# Fitting a minibinder to the DRBM domain of ribonuclease 3

The binder covers a patch of helices and strands on the DRBM domain of ribonuclease 3 from Geobacter metallireducens. This surface combines hydrophobic side chains with positively charged arginines and a lysine.

Target sequence: DFKTEFQEMVQTRFGTAPTYELIATDGPPHDRRFTVIAMVAGKRMGEGAGRSKKEAEQAAARQVLARFAA

Starting binder, 90 residues: GSEDELSEEGEKEFLEKLRNADDTKDVAAVIEFISKAESERKLRQKIKVVKKYLKENPDTLSEKRKRNIRNIIEFIAFMIKEKAKESKKQ

Binder helix 2 lies against target F14, G15, A41 and K43. Binder helix 4 covers the hydrophobic group around target M45 and F68, and forms salt bridges with target R13 and R67.

All structures and outcomes here are computed predictions, plausible but untested by experiment. Each round is compared with the baseline, the best design so far. Mutations are always in the binder, and target residues are marked as such.

## The contacts around target F14 and F68

Round 1 tries I31→F, which ranks below the baseline for predicted binding. In helix 2, I31 rests against target F14. With phenylalanine there, the binder cannot be placed reliably, so its new contacts are unknown. The ring may be too bulky for the space, and I31 stays.

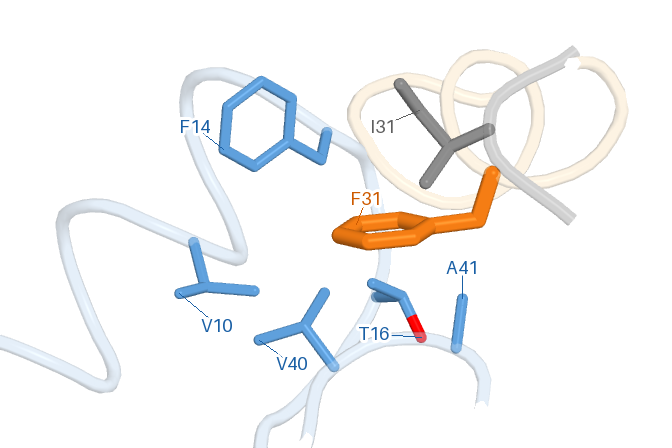
I31→F overlaid on the baseline pose, with the old side chain gray, the new one orange, and target residues including F14, V40 and A41 blue. Each close-up shows one of several predicted models, with close polar atoms joined by dashes; the text counts only contacts that most of the models share.

In round 2, E74→M is predicted to leave the stability of the complex about unchanged. In helix 4, E74 forms a salt bridge with target R13. Methionine instead lies against target R13 and F68, while binder F75 loses touch with target V40. The added packing may roughly repay the lost charge pair. The mutation is not kept.

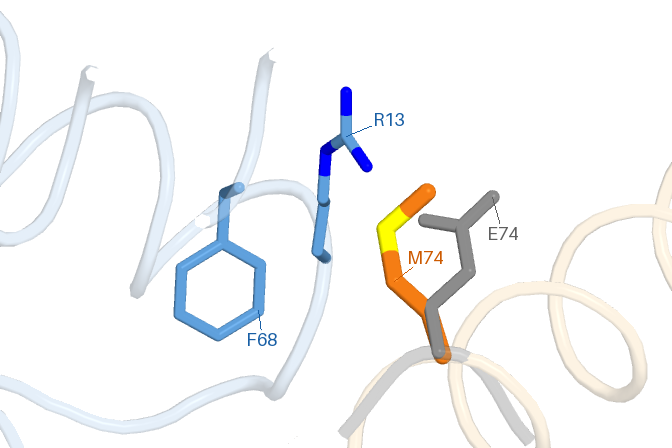
E74→M beside target R13 and F68.

Round 3's F78→K is modelled as strongly unfavorable for binding. The F78 ring extends from helix 4 to target M45, V64, R67 and F68, whereas the variant has no dependable placement. A positive charge is probably unwelcome among hydrophobic groups and beside an arginine. The baseline stands.

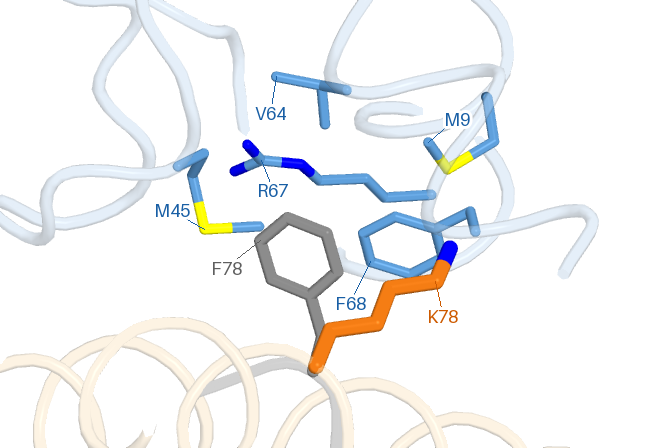
F78→K overlaid on the baseline pose, with target M45, V64, R67 and F68.

## Helix 2 and the loop beyond it

Round 4 pairs I31→L with I34→N, and the variant ranks far below the baseline for predicted binding. In the baseline, I31 touches target F14, while I34 has no consistent target contact. How the variant would sit is uncertain. Leucine may fit poorly, or asparagine, a polar residue and weak helix former, may unsettle helix 2. The effects cannot be separated, and both mutations are dropped.

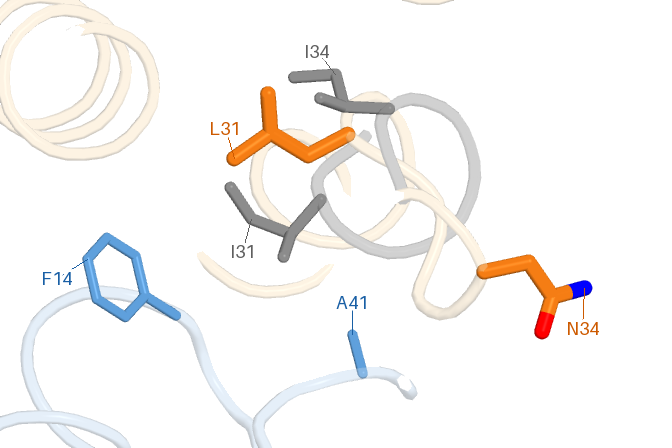
I31→L and I34→N overlaid on the baseline pose, with target F14 and A41.

The computed outcome of E38→D in round 5 is a complex about as stable as before. Loop residue E38 only grazes target K43, and the shorter aspartate makes no lasting contact. Target A41 also exchanges binder S35 for I31 as a neighbor. The loop contact seems to matter little, and E38 remains.

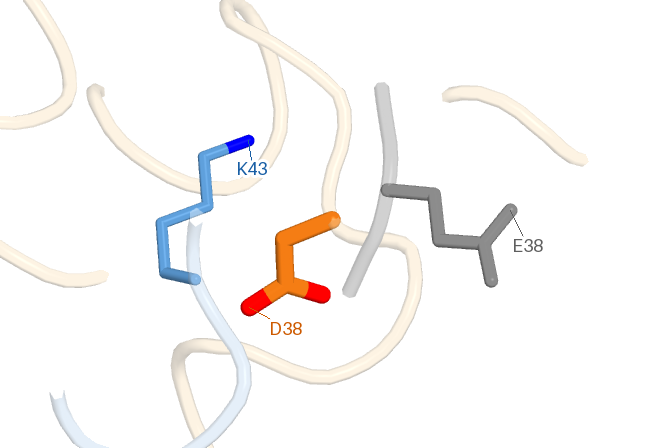
E38→D near target K43.

## Across the target's strands and adjoining helix

In round 6, F78→Q is predicted to be neutral for binding. Glutamine loses the ring's contact with target V64 but still meets target M45, R67 and F68, and hydrogen bonds to that arginine's backbone. Elsewhere, E74 gains contact with target F68, and A28 loses its backbone hydrogen bond to target F14. The site apparently accepts an uncharged polar residue far more readily than lysine. The baseline is unchanged.

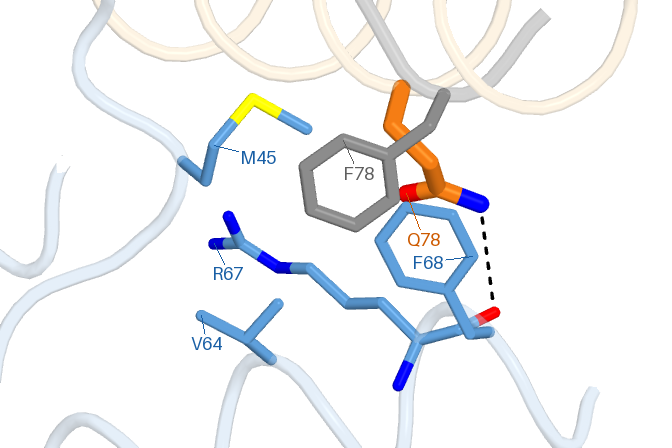
F78→Q among target M45, V64, R67 and F68.

Round 7 combines S35→A and F78→V, and the variant outranks the baseline for predicted binding. A35 keeps serine's packing and backbone hydrogen bond with target K43 but no longer meets target A41. V78 retains the ring's partners except target V64. E74 now touches target F68 and E82 touches target M45, while A28 loses its backbone bond to target F14.

Alanine may steady helix 2, and a compact valine may let neighboring residues settle closer, but neither mutation can be credited alone. Both enter the baseline.

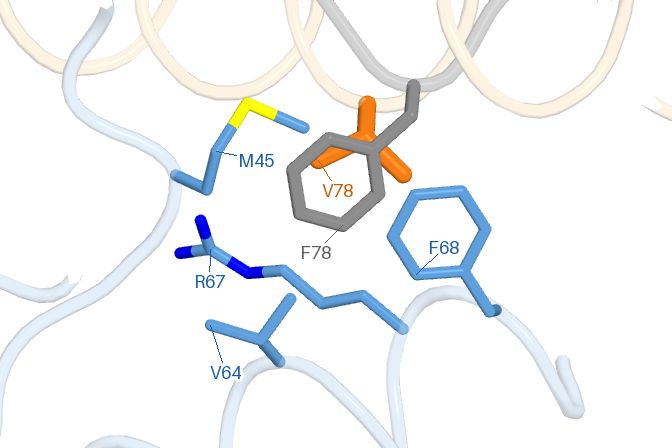
F78→V among target M45, V64, R67 and F68.

In round 8, V27→I with E82→Y is predicted to destabilize the complex. Either residue at position 27 of helix 2 contacts target F14. In helix 4, E82 touches target M45 and pairs with target R67, whereas tyrosine lies along target R44, M45 and G46 without that salt bridge. M79 gains contact with target M45, and K89 pairs with target E47. The lost bridge may outweigh these gains, though the larger residue at 27 could also be responsible. Neither is kept.

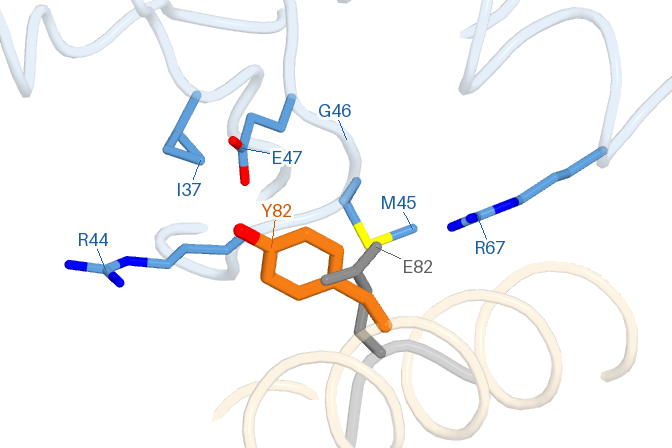
E82→Y with target R44, M45, G46, E47 and R67.

## Around target R13, F14 and R67

Round 9's E74→Q is modelled as favorable for binding. The salt bridge to target R13 becomes a hydrogen bond, contact with target F68 persists, and a hydrogen bond forms to that phenylalanine's backbone. An amide can donate as well as accept hydrogen bonds, which may let it link these target helices. Q74 joins the baseline.

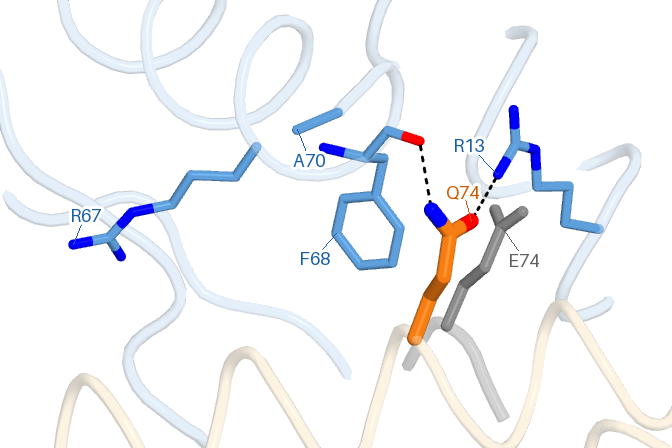
E74→Q with target R13, R67, F68 and A70.

In round 10, the I31→V variant ranks about level with the baseline for predicted binding. Valine meets target F14 as isoleucine does. Taken with round 1, this suggests that the position tolerates a slightly smaller branched residue better than a large ring. I31 is retained.

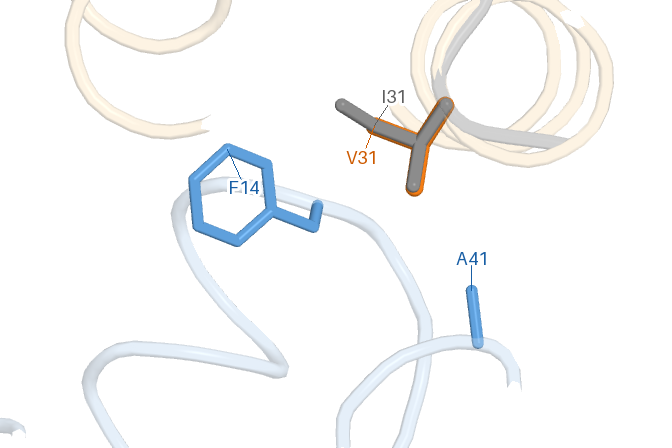
I31→V beside target F14 and A41.

Round 11 tries F75→L, which leaves the modelled complex about as stable. From helix 4, F75 reaches target F14, V40, M45 and F68. Leucine loses target V40, while A35 gains contact with target A41 and A37 gains a backbone hydrogen bond with target K43. Hydrophobic character seems to matter more here than aromaticity. The baseline keeps F75.

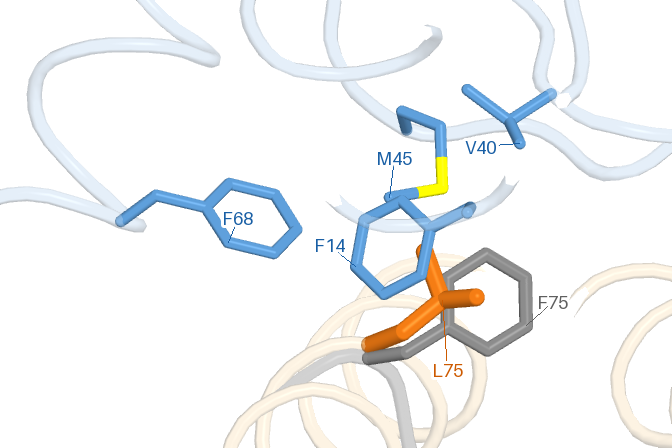
F75→L among target F14, V40, M45 and F68.

In round 12, K81→E is predicted to be favorable for binding. This helix 4 lysine has no persistent target partner, but glutamate forms a salt bridge with target R67. Although E82 loses contact with target M45, the charge reversal probably suits this positive edge of the site. E81 is carried forward.

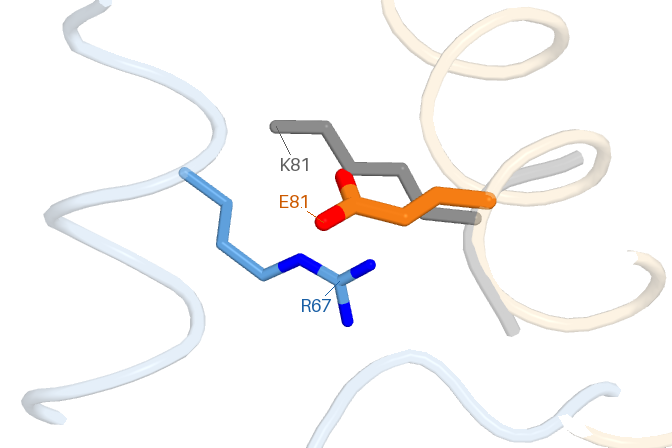
K81→E beside target R67.

## Helix 3 and the helices facing the target

Round 13 combines K46→M and Q74→D, and the variant ranks far above the baseline for predicted binding. Binder position 46, in helix 3, has no regular target contact before or after. Aspartate gives up glutamine's hydrogen bond to the backbone of target F68, but sits against both target R13 and F68 and restores the salt bridge to the arginine.

The short acid may allow charge pairing and close packing together. M46 could also contribute through the binder's own fold, so the credit is unresolved. Both are adopted.

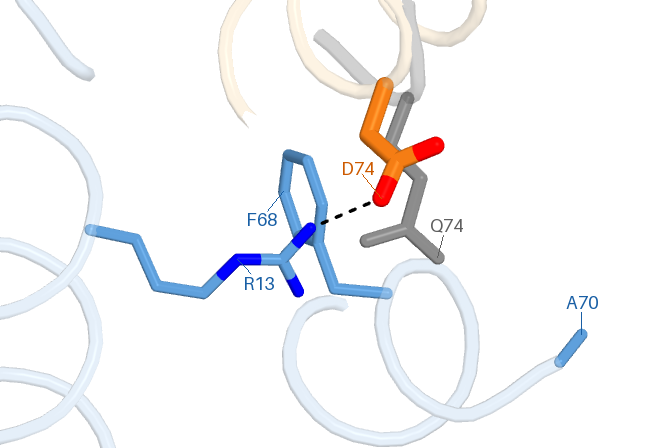
Q74→D with target R13, F68 and A70.

The computed outcome of Y53→V with D74→E in round 14 is a less stable complex. Neither residue at position 53 of helix 3 engages the target steadily. Glutamate keeps the salt bridge to target R13 and the contact with target F68, but loses aspartate's packing against the arginine. N71 also loses its hydrogen bond to target R13. This fits a preference for the shorter acid, though removing tyrosine might disturb the fold. Both mutations are set aside.

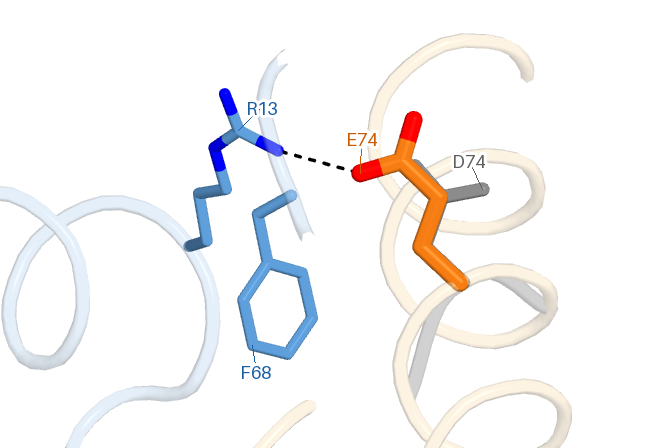
D74→E beside target R13 and F68.

Round 15's K42→E is predicted to be neutral for binding. Neither side chain at this helix 3 position holds a target contact. Unlike the charge reversal at 81, this one finds no partner, which probably explains the difference. K42 stays.

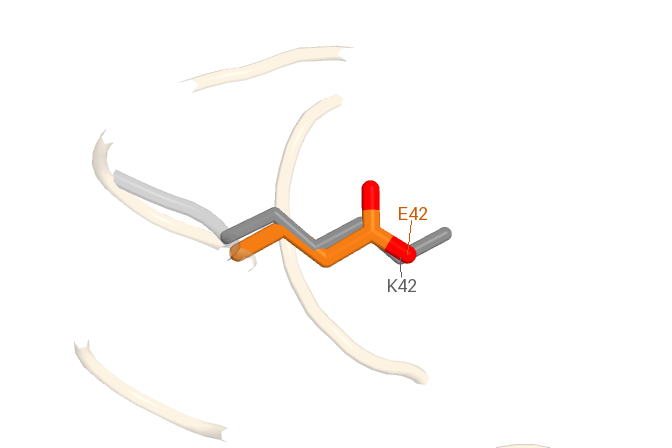
K42→E, with no target residue near enough to draw.

In round 16, the A35→W variant ranks far below the baseline for predicted binding. A35 nestles against target K43 and shares a backbone hydrogen bond with it, while the variant has no trustworthy docked arrangement. So close an approach probably leaves no room for tryptophan. A35 is retained.

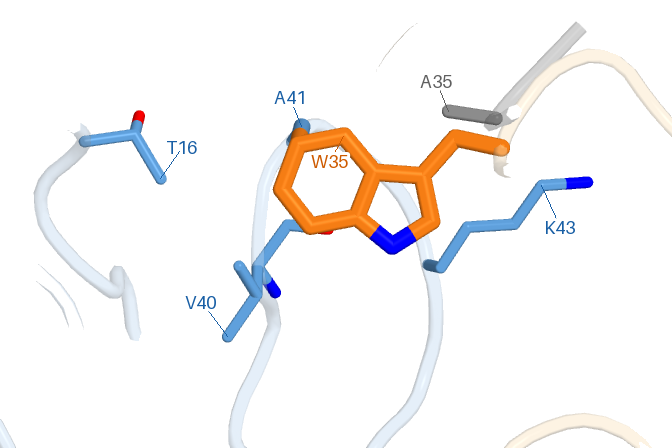
A35→W overlaid on the baseline pose, with target T16, V40, A41 and K43.

## What this target wants from a binder

The best design comes from round 13 and ranks far above the start for predicted binding. Its net changes are S35→A, K46→M, E74→D, F78→V and K81→E.

Final sequence: GSEDELSEEGEKEFLEKLRNADDTKDVAAVIEFIAKAESERKLRQMIKVVKKYLKENPDTLSEKRKRNIRNIIDFIAVMIEEKAKESKKQ

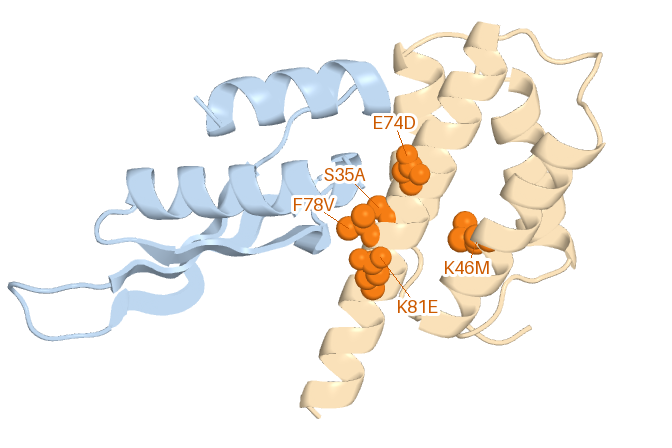
The final complex, with the target pale blue, the binder pale orange, and side chains that differ from the start as orange spheres.

The predictions favor a hydrophobic center of modest bulk. V27 and I31 cover target F14, F75 spans target F14, V40 and M45, and V78 meets target M45 and F68. Valine at 31, leucine at 75 and glutamine at 78 appear tolerable in the designs where they are tried. Position 35 seems best kept small beside target K43.

Around that center, the predictions favor acids within reach of the target's arginines. D74, supported by N71, engages target R13. E81 pairs with target R67, and E82 with target R44 and R67.

They argue against large rings at 31 and 35 and lysine at 78. Less certainly, because these mutations come paired with others, they also discourage asparagine at 34, lengthening the acid at 74 and replacing the acid at 82 with tyrosine.